The target is a RanBP2-type domain-containing protein from Oleiagrimonas, possibly a single domain of it.

Target sequence: MTREPEIYCPACQWHPRGDSRWICARSKGGCGTRWNTFWTGGCCPGCGHHWETTQCLVCKKVSPHVDWYHFPPEEEAQREKAREVTA

Starting nanobody, numbered sequentially along the chain: QVQLVESGGGLVQPGGSLRLSCVDSRSHSDFYFYNWYRQAPGKERELVAALTINGETKYADSVKGRFTISRDNAKNTVYLQMRDLKPEDTAVYYCNLASPFPSSSTPWGQGTQVTVSS

All structures and outcomes here are computed predictions, and none is an experimental measurement.

## Mutant 1: S103P

With S103P in the binder's CDR3, the modelled interaction gets stronger. Serine had no consistent partner, whereas the proline ring rests against target H50 and E52. Binder F101 also reaches target V66, while binder N35 and W108 lose their packing on target T40 and G48, respectively. The gain may come from the new contacts or from a repositioned loop. This mutant becomes the incumbent, the best design so far and the base for further substitutions.

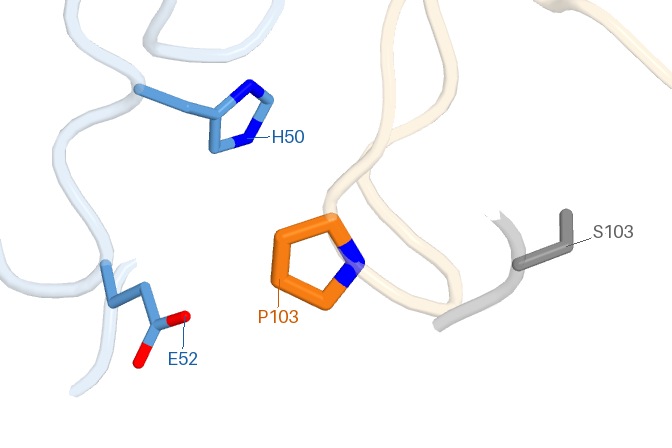
S103P beside target H50 and E52, with the old side chain in gray, the new one in orange and target residues in blue. Only one of the repeated predictions is pictured each time, with dashes for its possible hydrogen bonds; the text follows the consensus of the predictions, so the two can differ.

## Mutant 2: F33K/N35L/N54Y

F33K/N35L/N54Y falls far behind in the prediction, with no reliable binding arrangement. In the incumbent, CDR1 residue F33 lies against target W39, T40, G41 and Y69, and N35 hydrogen-bonds to the backbone of target W39. Lysine brings charge to a largely nonpolar patch, and leucine cannot make that bond. Either could be responsible, as could the bulky tyrosine at CDR2 position 54. The incumbent stays.

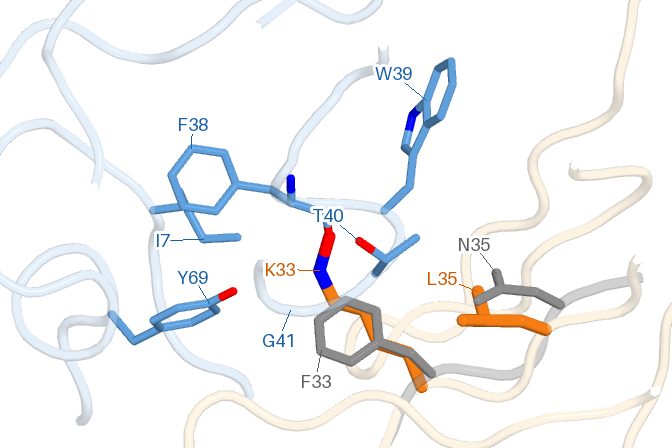
F33K and N35L with target I7, F38, W39, T40, G41 and Y69.

## Mutant 3: F31R/K58G/P100I

F31R/K58G/P100I is predicted to boost binding. In CDR1, F31 had no steady partner, but arginine lies against target F71 and forms a salt bridge with target E75, despite the like charge of target R79 nearby. In CDR3, isoleucine keeps proline's contact with target Y69 and adds G41. In CDR2, glycine gives up most of lysine's contact with target W39.

The charge pair and extra nonpolar packing are plausible sources of the gain, though their shares cannot be separated. All three substitutions pass into the new incumbent.

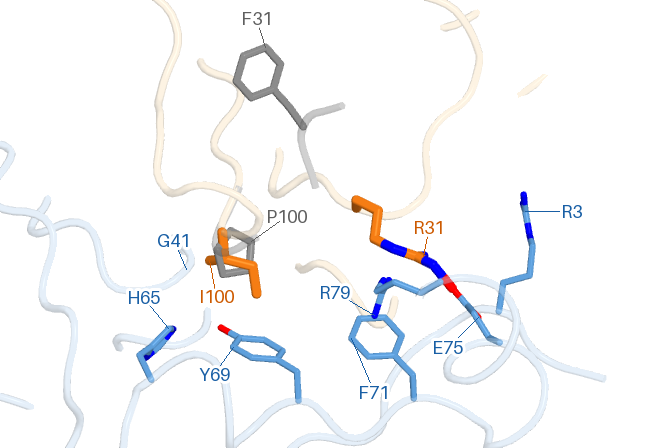
P100I and F31R with target G41, Y69, F71, E75 and R79.

## Mutant 4: F33I/T52M

F33I/T52M brings a predicted gain. Isoleucine touches only target T40, giving up the phenylalanine's broad contact with F38, W39, G41 and Y69. Meanwhile, methionine in CDR2 covers both target F38 and W39, where threonine reached only W39. Binder R31 also picks up target T2, and binder F101 picks up target Y69.

A flexible, nonpolar methionine suits aromatic rings, and the smaller residue at 33 may give it room. The pair is carried forward as the incumbent.

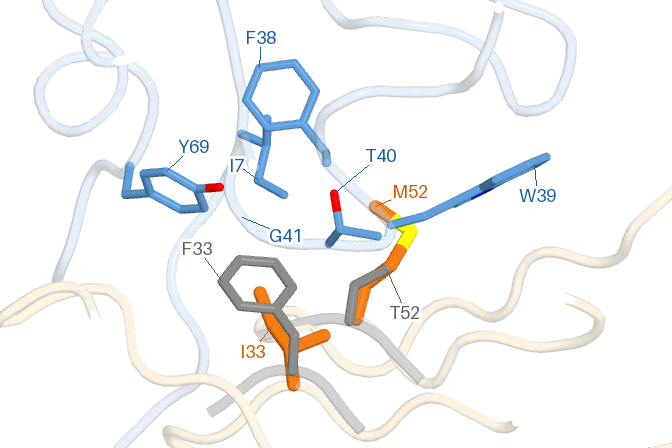
F33I and T52M with target F38, W39, T40, G41 and Y69.

## Mutant 5: D30R/A98P/S99N

D30R/A98P/S99N leaves predicted binding essentially unchanged. Arginine only grazes target T2, which binder R31 lets go, and position 99 has no lasting partner before or after. Proline at 98 sits more fully against target T40 than alanine did, without an evident net benefit. The incumbent is kept.

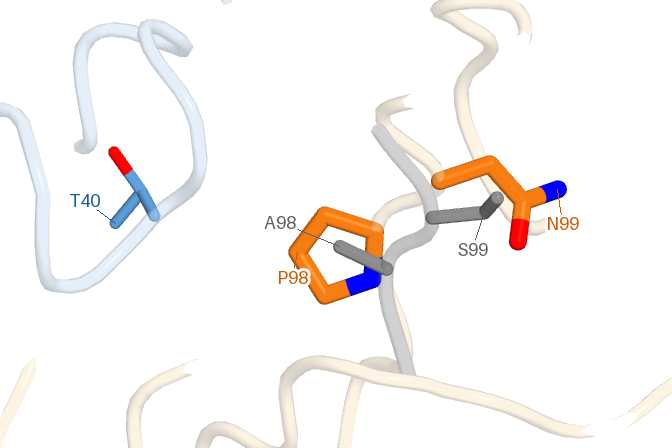
A98P and S99N near target T40.

## Mutant 6: S29K/Y59L/F101I

In the prediction, S29K/Y59L/F101I comes out level with the incumbent. Position 29 stays off the target, and position 59 still only brushes target W39. In CDR3, F101 lay against target V66, Y69, F71 and R79, but isoleucine retains only R79. The contacts do not explain why this costs so little, although the result suggests that the ring is replaceable. Nothing is carried forward.

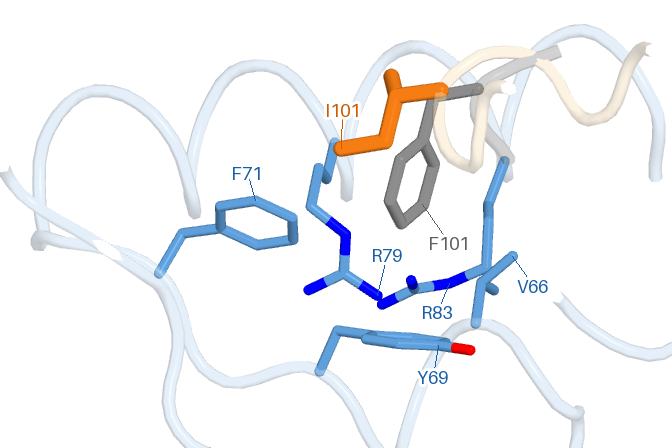
F101I with target V66, Y69, F71, R79 and R83.

## Mutant 7: S29L/A50P/N54R

A large predicted loss follows S29L/A50P/N54R, and the complex has no convincing pose. In the incumbent, S29 makes no steady contact, while CDR2 residues A50 and N54 touch target W39 and I7, respectively. Proline removes a backbone hydrogen-bond donor and could distort the strand facing W39. Arginine may also fit poorly beside nonpolar I7. The incumbent stands.

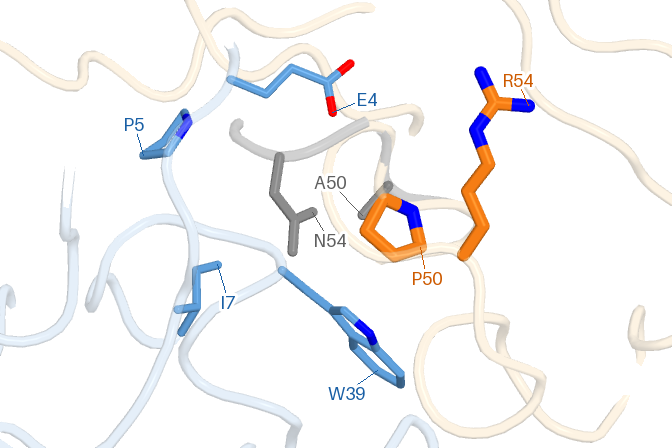
N54R and A50P, superposed on the incumbent's pose, with target E4, P5, I7 and W39.

## Mutant 8: N54V/Y59H/F101W

N54V/Y59H/F101W scores below the incumbent in the prediction and is set aside. Valine extends the contact at 54 from target I7 to P5 and E6, and position 59 remains marginal. Tryptophan keeps target V66, Y69 and F71 but loses R79, while binder R31 loses target T2. No single cause is clear, but broader contact at 54 and a bigger ring at 101 do not add up to an advantage here.

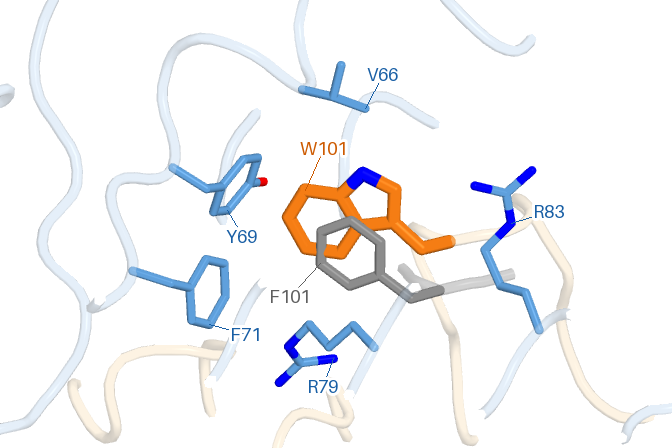
F101W with target V66, Y69, F71, R79 and R83.

## Mutant 9: I33N/G58W/Y59L

The modelled interaction gets much weaker with I33N/G58W/Y59L, leaving no dependable pose. Asparagine puts a polar amide where isoleucine met target T40, and tryptophan adds bulk where glycine just skimmed target W39. Y59L appeared in mutant 6 without a net penalty, so suspicion falls on the other two. The incumbent remains.

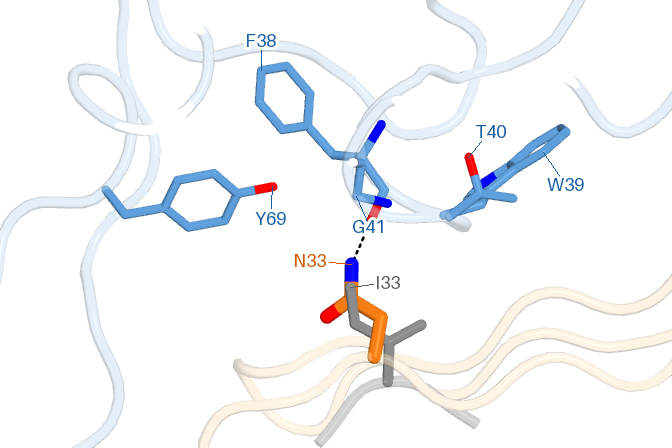
I33N with target F38, W39, T40, G41 and Y69.

## Mutant 10: P103G

P103G makes no appreciable difference to predicted binding. Glycine loses proline's contact with target H50. Binder F101 also slips off target Y69 and F71, and binder R31 off target T2. This qualifies mutant 1: proline improved on serine there, but neither its rigidity nor its H50 contact seems necessary in the present design. The incumbent keeps P103.

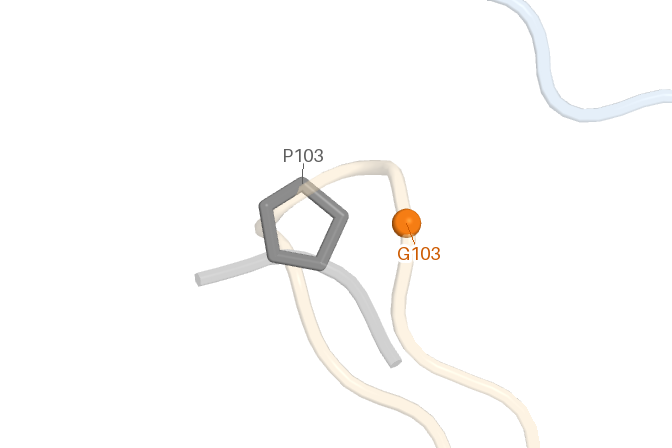
P103G, with the incumbent superposed on the mutant's pose and no target residue close enough to draw.

## Mutant 11: I33L/Y59V

I33L/Y59V roughly ties with the incumbent in the prediction and is not adopted. Leucine meets target T40 as isoleucine did, and valine, like tyrosine, hardly reaches target W39. Position 33 appears to accept either aliphatic shape. Binder R31 again loses target T2, so that contact looks dispensable.

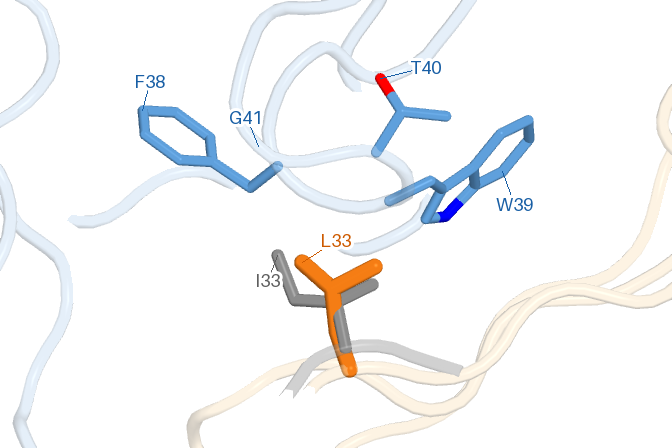
I33L with target F38, W39, T40 and G41.

## Mutant 12: R31D/M52Y/A98N

R31D/M52Y/A98N is predicted to diminish binding sharply. Aspartate forms a salt bridge with target R79, replacing arginine's bridge to E75, and loses the packing on target T2 and F71. Tyrosine still contacts target F38 and W39, and asparagine at 98 settles against target T40. Binder N54 shifts from target I7 to E4 and the P5 backbone.

Salt bridges need not be interchangeable: short aspartate lacks arginine's long stem for covering a ring. The rigid tyrosine or polar asparagine could also contribute to the loss. The incumbent holds.

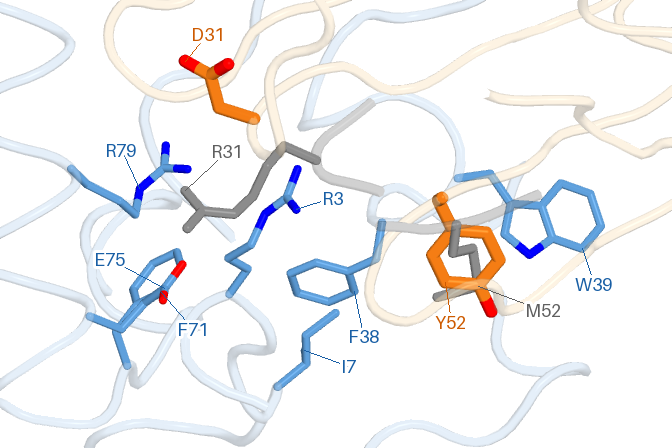
R31D and M52Y with target F38, W39, F71, E75 and R79.

## Mutant 13: I33Y/A50G/N54Q

With I33Y/A50G/N54Q, the design scores far below the incumbent and has no trustworthy predicted pose. Glycine removes the methyl group that touched target W39, and glutamine lengthens the side chain beside target I7. Tyrosine replaces the isoleucine on target T40. Phenylalanine once fitted there, but a ring may now crowd binder M52. The causes cannot be separated, and the mutant is dropped.

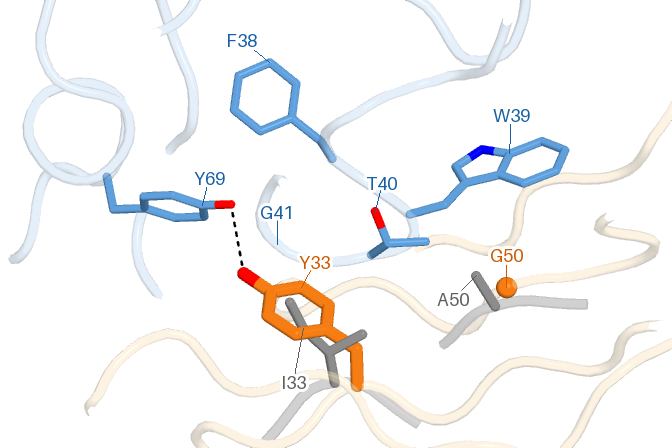
I33Y and A50G with target F38, W39, T40, G41 and Y69.

## Mutant 14: G58R

G58R alone comes out behind in the prediction. Arginine lies against target W39, which glycine scarcely reached, and binder N35 and P103 gain contacts with target T40 and V66, respectively. However, binder R31 loses target T2 and F71, and binder F101 loses V66. A long side chain here may nudge the binder out of its preferred seating, consistent with lysine's removal being part of mutant 3's gain. The incumbent retains glycine.

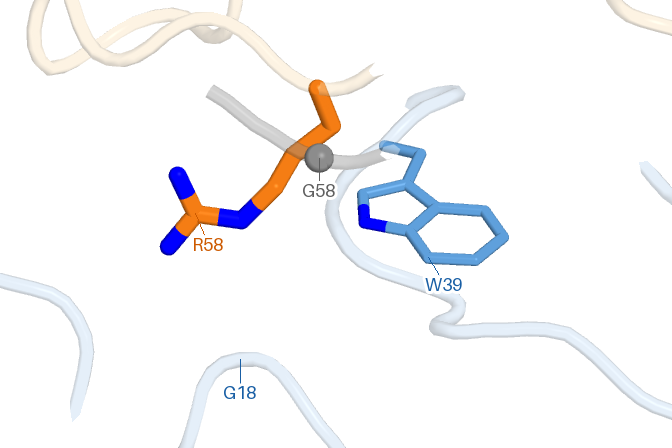
G58R with target G18 and W39.

## Mutant 15: N35S/G58R

N35S/G58R produces a severe predicted loss, with no credible pose. G58R alone cost less and kept a pose, so the further drop points to N35S, at least alongside that arginine. Serine is polar but may be too short to reproduce asparagine's hydrogen bond to the target W39 backbone. The incumbent is unchanged.

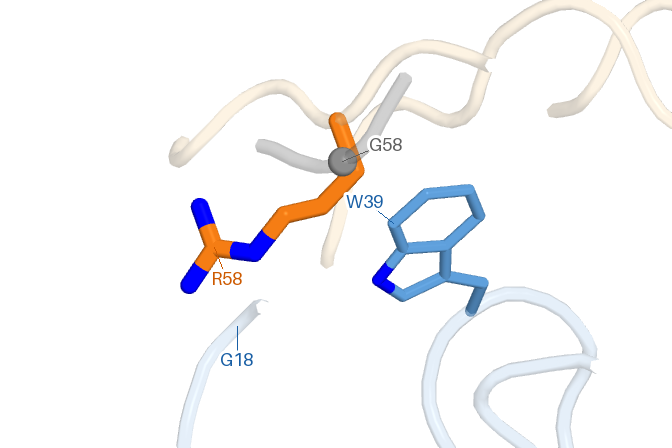
The G58R substitution of this pair, with target G18 and W39.

## Mutant 16: N35K/I100Q/P103H

Predicted binding is far weaker for N35K/I100Q/P103H, which finds no well-defined pose. Lysine replaces the amide bonded to the target W39 backbone, glutamine makes the contact with target G41 and Y69 polar, and histidine displaces proline beside target H50. The blame may be shared, though every mutant that replaces N35 loses its pose. None of these substitutions is kept.

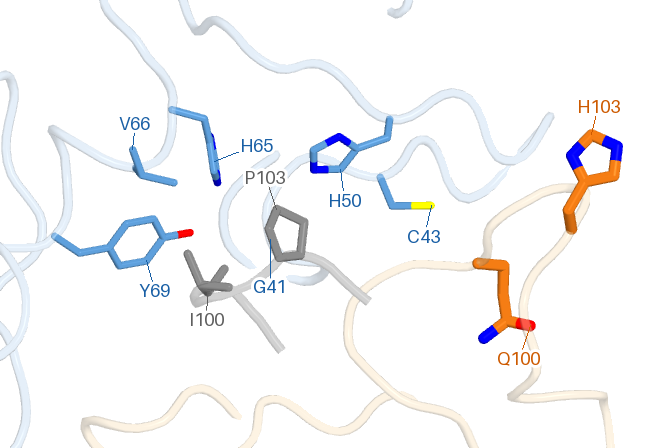
I100Q and P103H, superposed on the incumbent's pose, with target G41, H50, V66 and Y69.

## Mutant 17: I100H

I100H by itself puts the design far behind in the prediction. Histidine hydrogen-bonds to the backbone of target G41 and touches V66, but gives up isoleucine's packing on G41 and Y69. The new bond apparently cannot pay for losing that nonpolar fit, perhaps because a polar ring must shed water to enter the site. The incumbent keeps isoleucine.

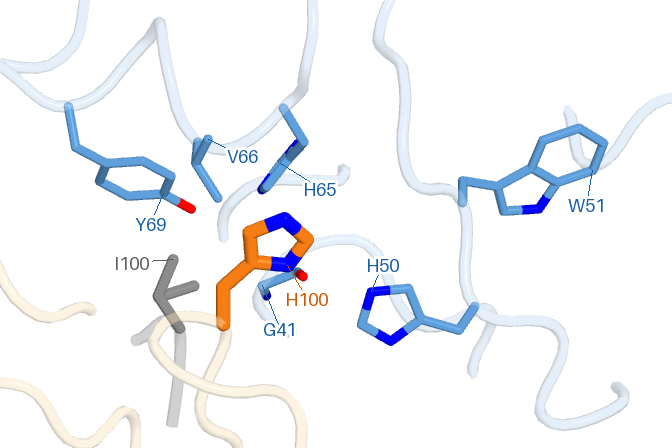
I100H with target G41, H50, V66 and Y69.

## Mutant 18: S29L/A50R

The modelled interaction weakens greatly with S29L/A50R, and no pose is reliable. S29 has no steady partner and accepted lysine in mutant 6, making A50R the likelier cause. A long, charged side chain probably cannot fit where alanine meets target W39. The incumbent stays.

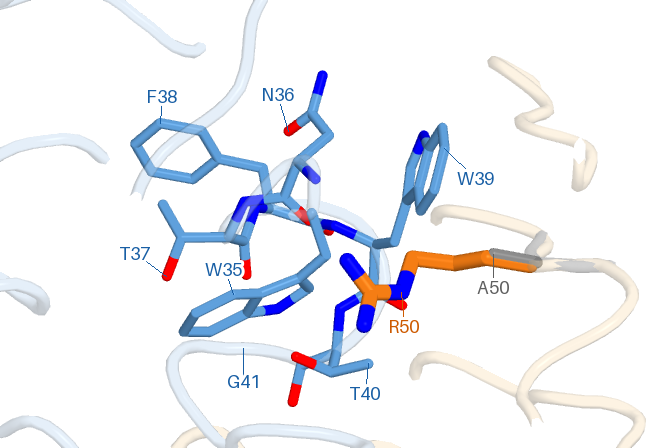
A50R, superposed on the incumbent's pose, with target F38, W39, T40 and G41.

## What the predictions favor

The best design is mutant 4, carrying F31R/F33I/T52M/K58G/P100I/S103P. It scores far above the starting nanobody in the prediction, and its interface is modelled with confidence.

Final sequence: QVQLVESGGGLVQPGGSLRLSCVDSRSHSDRYIYNWYRQAPGKERELVAALMINGETGYADSVKGRFTISRDNAKNTVYLQMRDLKPEDTAVYYCNLASIFPPSSTPWGQGTQVTVSS

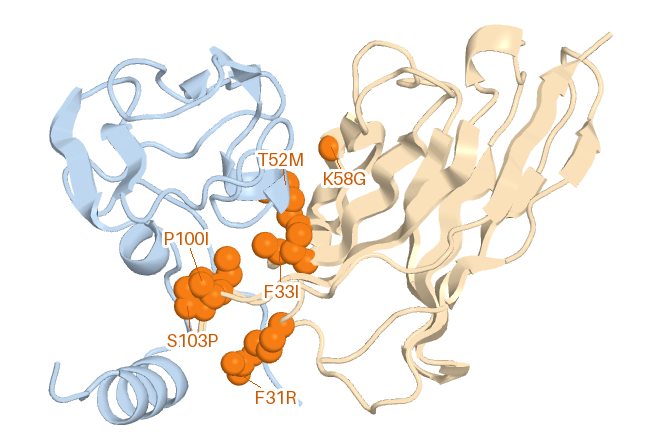
The final complex, with the target in pale blue, the binder in pale orange and side chains that differ from the start as orange spheres.

The predictions favor a close, mostly nonpolar fit around the target's helical F38, W39 and T40. The binder supplies isoleucine or leucine at 33, alanine at 50 and methionine at 52, with N35 hydrogen-bonding to the W39 backbone and glycine leaving room at 58. Framework Y37 and L47 cover target P45, and binder I53 and N54 meet target P5 and I7, respectively, though these contacts are not tested individually.

Against target G41 and Y69, the predictions favor nonpolar isoleucine at 100. At 31 they favor arginine, which both covers target F71 and pairs with E75. Binder positions 59, 101 and 103 look more forgiving.

The clearest things to avoid are histidine at 100, arginine at 58 and replacement of N35. Polar or charged residues at 33, aspartate at 31 and departures from alanine at 50 also accompany large predicted losses, though only in combination with other substitutions. An added contact or hydrogen bond is no guarantee of stronger predicted binding, especially when it displaces packing that already fits.